Scientist: The target is a DsbA family protein from an unclassified Leisingera, possibly a single domain of it. Where does this 67-residue minibinder sit on it?

Target: MSPKLRKLAAEFPIRVRHRTFVLQDSPAKLAAAFGSAKKTKDVILGHWERCAEHDEGGRISVEGMRRQRFPYPTGLLSAKACKAAELQTGDAGHWVYFDAMQAAHLTENRNIANEGVLLDAARSCGLDAGRLRKDMYSAEVTQLVSQDRQLAAF

Starting binder: QKIEVEVPEQIPPGPPGSILKVRVLSPDGTVLLSQSLYAPTKEEEDEFYENARETIKKKNEELKAAS

Here is the predicted structure of the unmutated complex.
């Protein structure tokens, strides 16, 4: 998330809330979006390519993701991980975790549908990975993800 | 009690800076500002955050005056 948003949070007594929503929550639905998992990944990486034209920092590794053998990751487990981070250290924990997970996805081209990748992200930002693993599969987190999805659709 | 800044967060995440979205809410839940920009220029991004800043500043001053 933007350094400019962090600057606002430092200047004013505000609460920053990230409302998490998942675009595609199952591998079957994601693969069906454009007829196959391969075609779907190609279409999505076409969007990355257009955004990368403005990426002066090299934060978006398109060809690195294209070379990965895993299909384009679905977001449900990642969203649950973000809410599990929120349970540990509130909105700030969510924010820090999302940034780490975004870097794993866009820059490092790791599979953010993979539990191990999500736990590595937690360790990298000082969160309790064991607790995150338990909470991200909990009914409480499932409900929190569902609630945010409804609120984000406003 | 606080002014809230809501950021809708797509997962899997899109490329940084490709979409900017924010809602600014008063403590009672009233929407004070709602903005979205797609693939903004640097100037558009600066203005986006300045609009948010001015909205927050104005409401913060109103809350201080009311307390």
């Amino acid at each position: 998330m933007s350094p400019k948003l962090r600057k606002l949070a430092a200047e004013f007594p505000i609460r920053v809330r990230h409302r998490t929503f998942v675009l595609q929550d199952s591998p079957a639905k994601l693969a069906a979006a454009f007829g196959s998992a391969k075609k779907t990944k190609d279409v999505i990486l076409g969007h990355w390519e257009r955004c990368a034209e403005h990426d002066e920092g090299g934060r978006i590794s398109v060809e690195g993701m294209r070379r990965q053998r895993f299909p384009y990751p679905t977001g449900l487990l990642s969203a649950k991980a973000c809410k599990a981070a929120e349970l540990q250290t509130g909105d700030a924990g969510h924010w820090v975790y999302f940034d780490a997970m975004q870097a794993a996805h866009l820059t490092e081209n790791r599979n953010i549908a993979n539990e191990g990748v999500l736990l590595d992200a937690a360790r990298s930002c000082g969160l309790d990975a064991g607790r995150l693993r338990k909470d991200m599969y909990s009914a409480e987190v499932t409900q929190l993800v569902s609630q945010d999805r409804q609120l984000a659709a406003f | 009690q606080k002014i809230e800044v809501e950021v809708p967060e797509q997962i899997p995440p899109g490329p940084p800076g490709s979409i900017l979205k924010v809602r600014v809410l008063s403590p009672d839940g009233t929407v004070l500002l709602s903005q979205s920009l797609y693939a903004p220029t640097k100037e558009e991004e600066d203005e986006f955050y300045e609009n948010a800043r001015e909205t927050i500043k104005k409401k913060n001053e109103e809350l201080k005056a009311a307390s």

Colleague: Its first strand pairs with the target's backbone from R15 to L23, the following loop lies against target helices, and its helix covers target K4 to F12. Every structure and outcome here is predicted, with no binding measurements involved. Each mutant is compared with the parent sequence, the best design so far.

Scientist: Take P12A, R53A and I56A. Binder P12 touches target Y72 and H105, R53 pairs with target E11, and I56 covers target F12 and I14. Does this mutant retain less affinity?

Colleague: Yes, far less is predicted, and no reliable pose emerges. Trimming both loop and helix probably removes too much support.

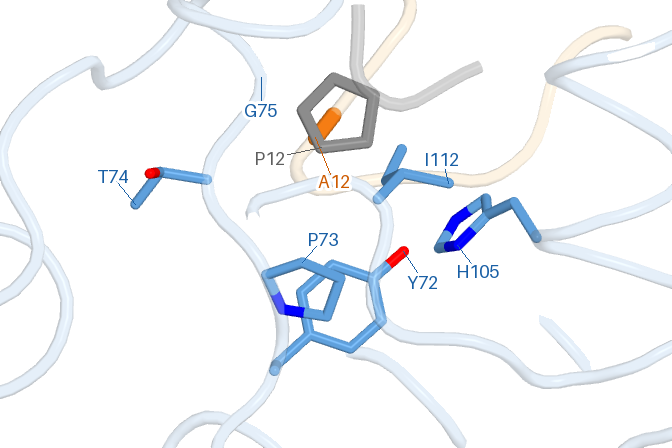
P12A near target Y72, T74 and H105, with the old side chain gray, the new one orange and target residues blue. Only one of the repeated predictions is pictured each time, with dashes for its possible hydrogen bonds; some don't hold up in repeat predictions, and the text doesn't count them.

Scientist: Do P13K, R23P and A52R gain affinity? Binder P13 nestles against target F98, M101 and H105, R23 meets target F154, and A52 grazes target L8.

Colleague: No, predicted affinity falls sharply, and the binder cannot be placed with confidence. Proline may disrupt its second strand, and lysine may suit the largely nonpolar patch poorly.

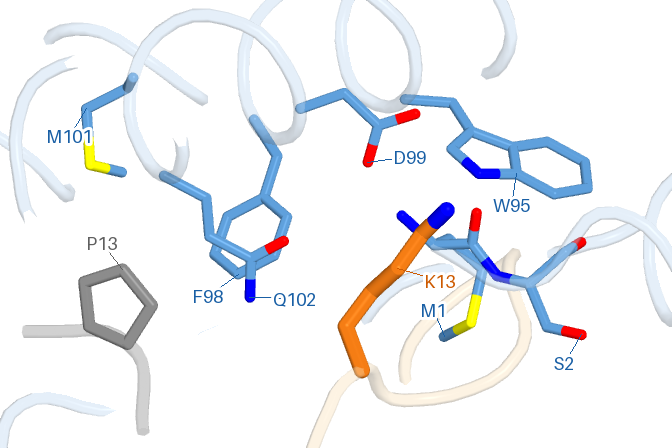
P13K, with the mutant laid onto the earlier pose, near target F98, M101 and Q102.

Scientist: Do I3A, R23Y and N60Y make a better or worse binder? The old residues touch target I14, F154 and the F12–P13 pair, respectively.

Colleague: A far worse one, by prediction, with no dependable pose. Lost nonpolar cover or crowding by tyrosine could be responsible.

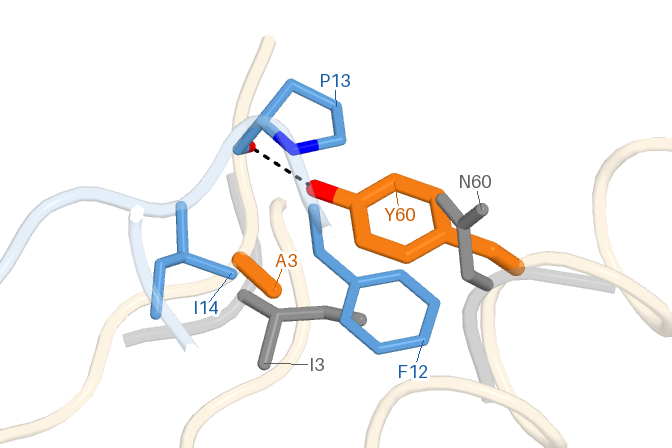
I3A and N60Y beside target F12, P13 and I14.

Scientist: Binder E4 pairs with target R17, V5 touches target I14, and P13 sits on the target's F98 patch. Does the E4D, V5I, P13L mutant retain less affinity?

Colleague: Yes, it is predicted to retain less. D4 pairs with target R15, and I5 keeps its backbone bonds while touching target L5 and V16. L13 moves to target L23 and Y72, suggesting that leucine fits the original patch poorly.

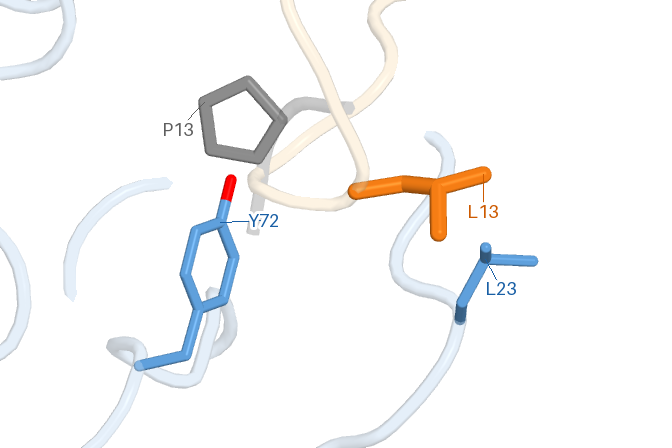
P13L, with the old binder laid onto the new pose, near target L23 and Y72.

Scientist: Do E4S, I11T and I56N improve affinity? E4 and I56 meet target R17 and F12, while I11 fills a target pocket lined by T20, G75, S78, A79, F98 and M101.

Colleague: No, they reduce predicted affinity. T11 hydrogen-bonds to target G75's backbone but loses much of the pocket lining. S4 gives up the salt bridge, and N56 keeps only target F12. An underfilled pocket plausibly contributes.

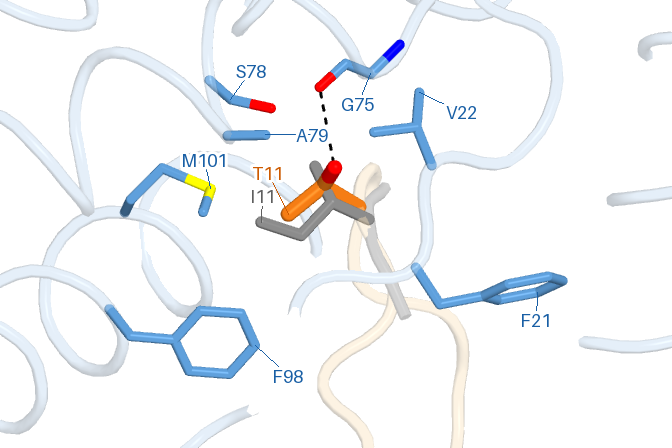
I11T among target G75, S78, A79, F98 and M101.

Scientist: Are I3F, E9M and K42S better or worse? I3 touches target I14, E9 hydrogen-bonds to target H94, and K42 sits near the like-charged target K4.

Colleague: Much worse in the prediction, with no trustworthy pose. Any relief from repulsion may be outweighed by losing glutamate's hydrogen bond or accommodating phenylalanine.

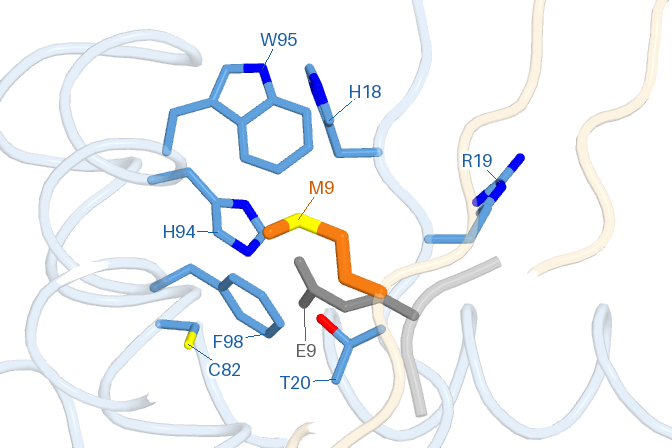
E9M near target H18, H94 and F98.

Scientist: With E4R, E45D and R53Q, is less affinity retained? E4 and R53 form salt bridges to target R17 and E11, and E45 brushes target S2 and K4.

Colleague: Yes, less is expected. R4 and D45 make only glancing contact, while Q53 hydrogen-bonds to target E11 and touches target F12. Losing the charge pairs is the likely cost.

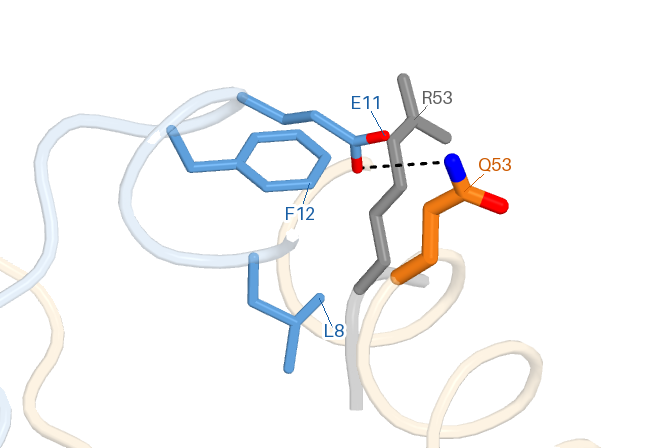
R53Q beside target L8, E11 and F12.

Scientist: Do Q10N, P13S and S26T bring a gain? Q10 touches target L23, P13 occupies the target's F98 patch, and S26 has no lasting contact.

Colleague: No, predicted affinity is about unchanged, so the parent sequence stays. N10 grazes target F21, and T26 remains uninvolved. S13 hydrogen-bonds to target Q102 and, through its backbone, to target Y72 and H105, perhaps offsetting lost packing.

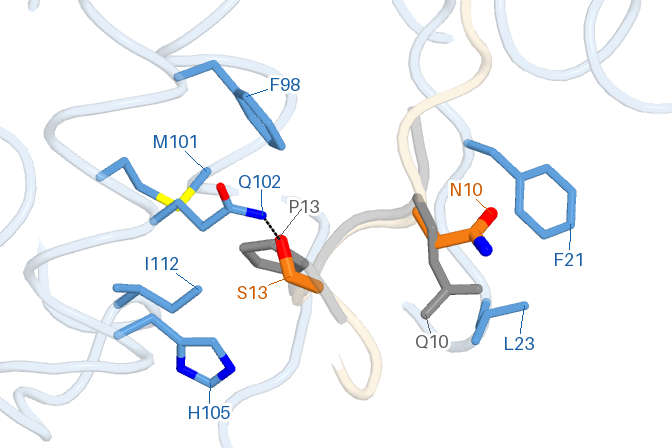
P13S and Q10N near target F21, L23, Q102 and H105.

Scientist: Could you assess V7I, E9W and R23S? V7 touches target H18, E9 bonds to target H94, and R23 rests on target F154.

Colleague: They make a worse binder, as modelled. I7 and W9 preserve the strand pairing, but W9 loses the bond to target H94, and S23 lets go of target F154. Backbone pairing alone seems unable to compensate.

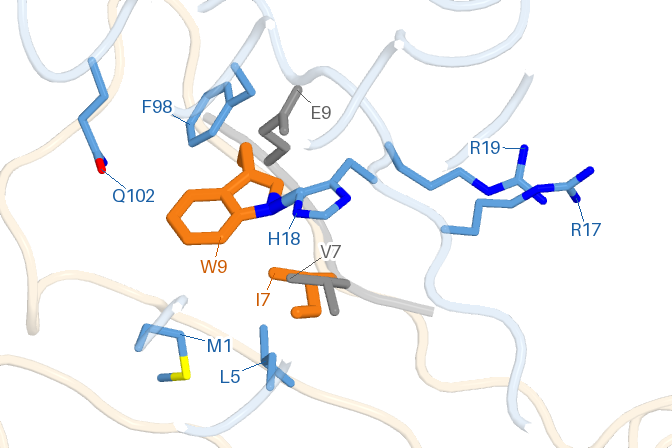
E9W and V7I near target L5, H18, R19 and F98.

Scientist: Do K2E, R23L and N60I leave less affinity? K2 lies along target P13 to R15, R23 touches target F154, and N60 meets target F12 and P13.

Colleague: No, about the same is predicted, and they are not kept. E2 touches only target R15, while L23 and I60 preserve their predecessors' contacts. These binder positions apparently tolerate some change.

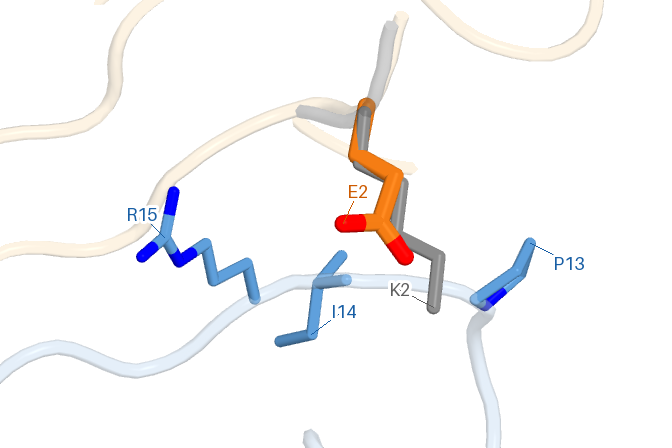
K2E beside target P13, I14 and R15.

Scientist: Is there a gain from V7P, R23K and Y49N? V7 makes backbone bonds with target R17 and R19, R23 meets target F154, and Y49 contacts target S2, K4 and L5.

Colleague: No, computed affinity drops steeply, leaving the pose uncertain. Proline lacks the amide hydrogen that strand pairing needs, making it a likely culprit, though losing tyrosine may also matter.

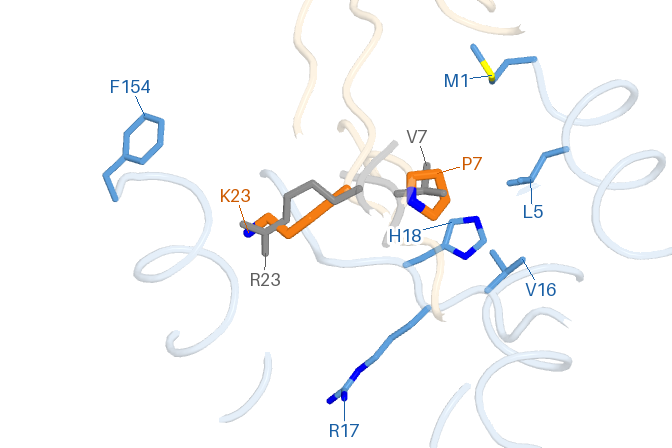
V7P and R23K near target R17, H18 and F154.

Scientist: Do I11H, K21M and I56V make it better or worse? I11 occupies the pocket around target S78, K21 has no stable partner, and I56 covers target F12 and I14.

Colleague: Far better, by prediction, and this becomes the parent sequence. H11 keeps the backbone pairing, reaches target V22 and C82, and hydrogen-bonds to target S78 and the backbone of A79. M21 meets target F154, and V56 touches target L8 and F12. Histidine plausibly fills the pocket while satisfying its polar groups, but no substitution can take sole credit.

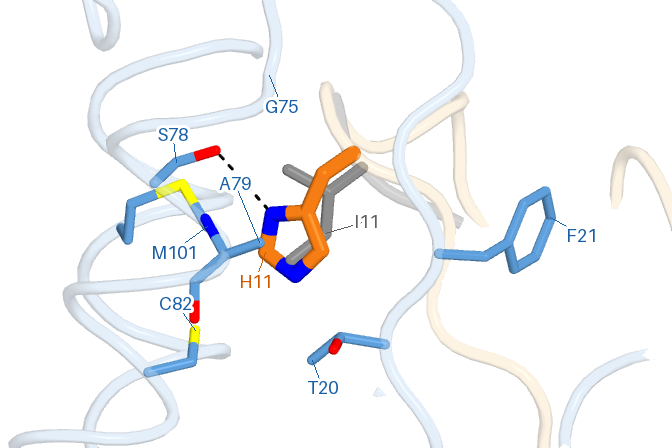
I11H among target T20, S78, A79 and C82.

Scientist: Does the E9D, V22I, V56I mutant retain less than this new parent? E9 touches target H18, T20, H94 and F98, V22 skims target F154, and V56 meets target L8 and F12.

Colleague: Yes, far less is predicted. D9 still bonds to target H94 but loses target H18 and T20. I22 has no lasting contact, and I56 trades target L8 for I14. Aspartate may be too short, and reversing I56V may also cost something.

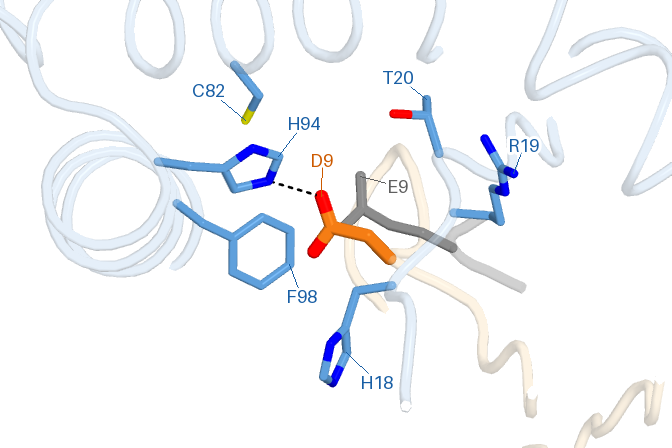
E9D near target H18, T20, H94 and F98.

Scientist: Do P16L, S18I and K57L raise affinity? P16 rests on target I60 and L106, S18 brushes target H47 and C51, and K57 touches target F12.

Colleague: No, they lower predicted affinity. I18 settles against target C51 and L57 keeps target F12, but L16 only grazes target C51 and R59. Proline's packing and rigidity may help seat this loop.

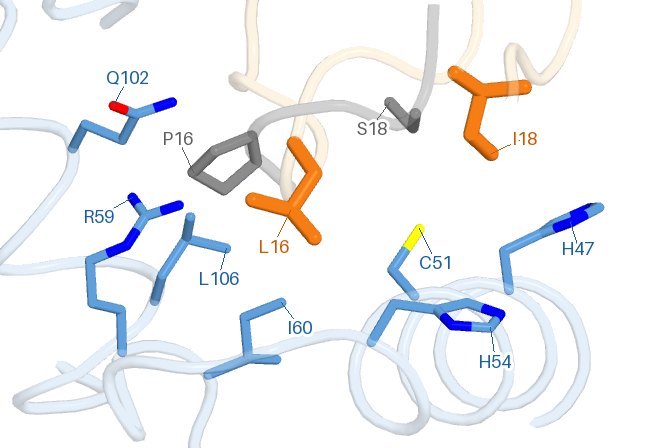
P16L and S18I near target C51, R59, I60 and L106.

Scientist: Better or worse with K2D, P13D and R23W? K2 touches target I14 and R15, P13 covers the target's F98 patch, and R23 now also bonds to target L151's backbone.

Colleague: Much worse, as computed. D13 shifts to bond with the backbone of target L23, Q24 and G75, and binder H11 loses its pairing with target L23. D2 hardly makes contact, and W23 meets target A152. A charge at position 13 probably pulls the loop out of place.

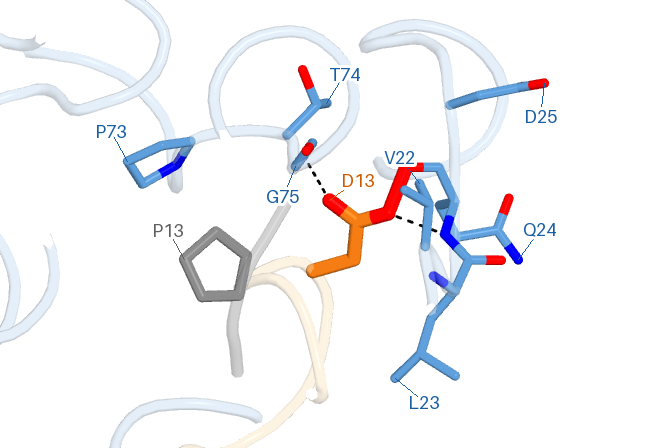
P13D, with the old binder laid onto the new pose, near target L23, Q24 and G75.

Scientist: Is less affinity retained with E6G, M21Q and R53L? E6 and R53 pair with target R19 and E11, and M21 rests on target F154.

Colleague: Yes, much less is expected. Both salt bridges vanish and Q21 scarcely reaches target F154, although L53 covers target L8 and F12. Nonpolar contact seems insufficient compensation, and glycine may loosen the strand.

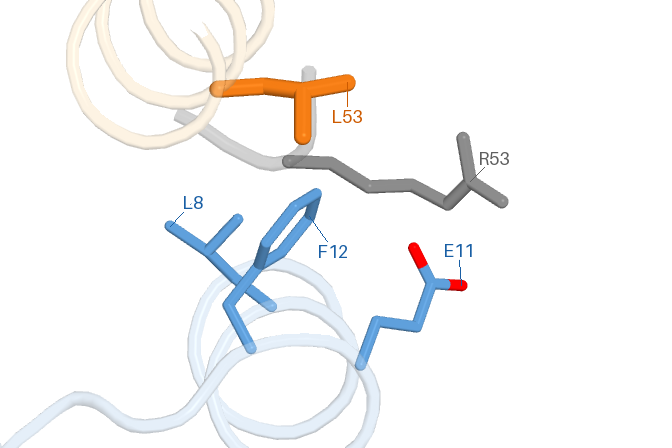
R53L beside target L8, E11 and F12.

Scientist: Are P8A, G14M and N60D a gain-of-affinity combination? P8 touches target F21 and F154, G14 skims target Q102 and L106, and N60 meets target F12 and P13.

Colleague: Yes, predicted affinity improves, and all three are kept. M14 reaches target I44 and H47, while the backbones of binder P13 and P15 gain hydrogen bonds to target Y72 and H47, respectively. A8 and D60 both lose contact, so a better-seated loop is the likeliest explanation, though G14M is never tried alone.

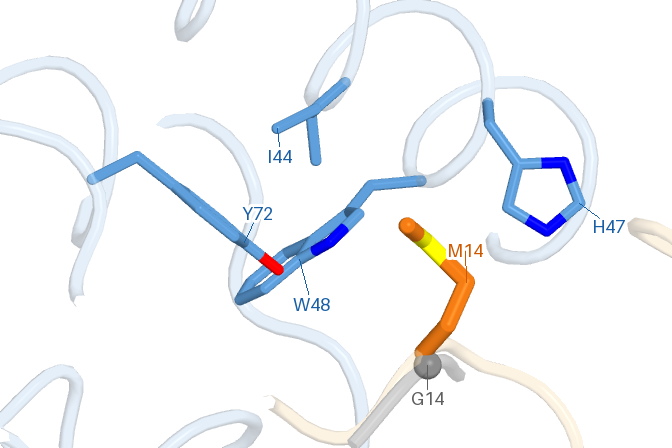
G14M near target I44, H47, W48 and Y72.

Scientist: Which design comes out best overall?

Colleague: That one, carrying P8A, I11H, G14M, K21M, I56V and N60D. It is predicted to bind far better than the start, with a confidently modelled interface.

Final binder: QKIEVEVAEQHPPMPPGSILMVRVLSPDGTVLLSQSLYAPTKEEEDEFYENARETVKKKDEELKAAS

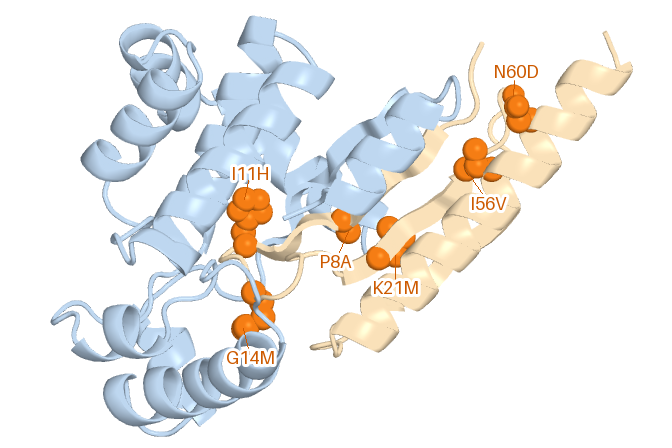
The final complex, with the target pale blue, the binder pale orange and side chains that differ from the start as orange spheres.

Scientist: What does this target want from a binder?

Colleague: The predictions favor a strand paired through binder positions 3, 5, 7, 9 and 11. Along it, they favor glutamates at 4 and 6 facing target arginines, glutamate at 9 reaching target H18 and H94, and histidine at 11 in the pocket by target S78. In the loop, they favor methionine at 14 among prolines, with serine apparently tolerated at 13. On the helix, they favor tyrosine at 49, arginine at 53 opposite target E11, and a compact valine at 56.

They disfavor proline at strand positions 7 and 23, bulky or charged residues at 13, shorter side chains at 9 or 11, and lost salt bridges. Because the substitutions come in groups, each preference remains an inference.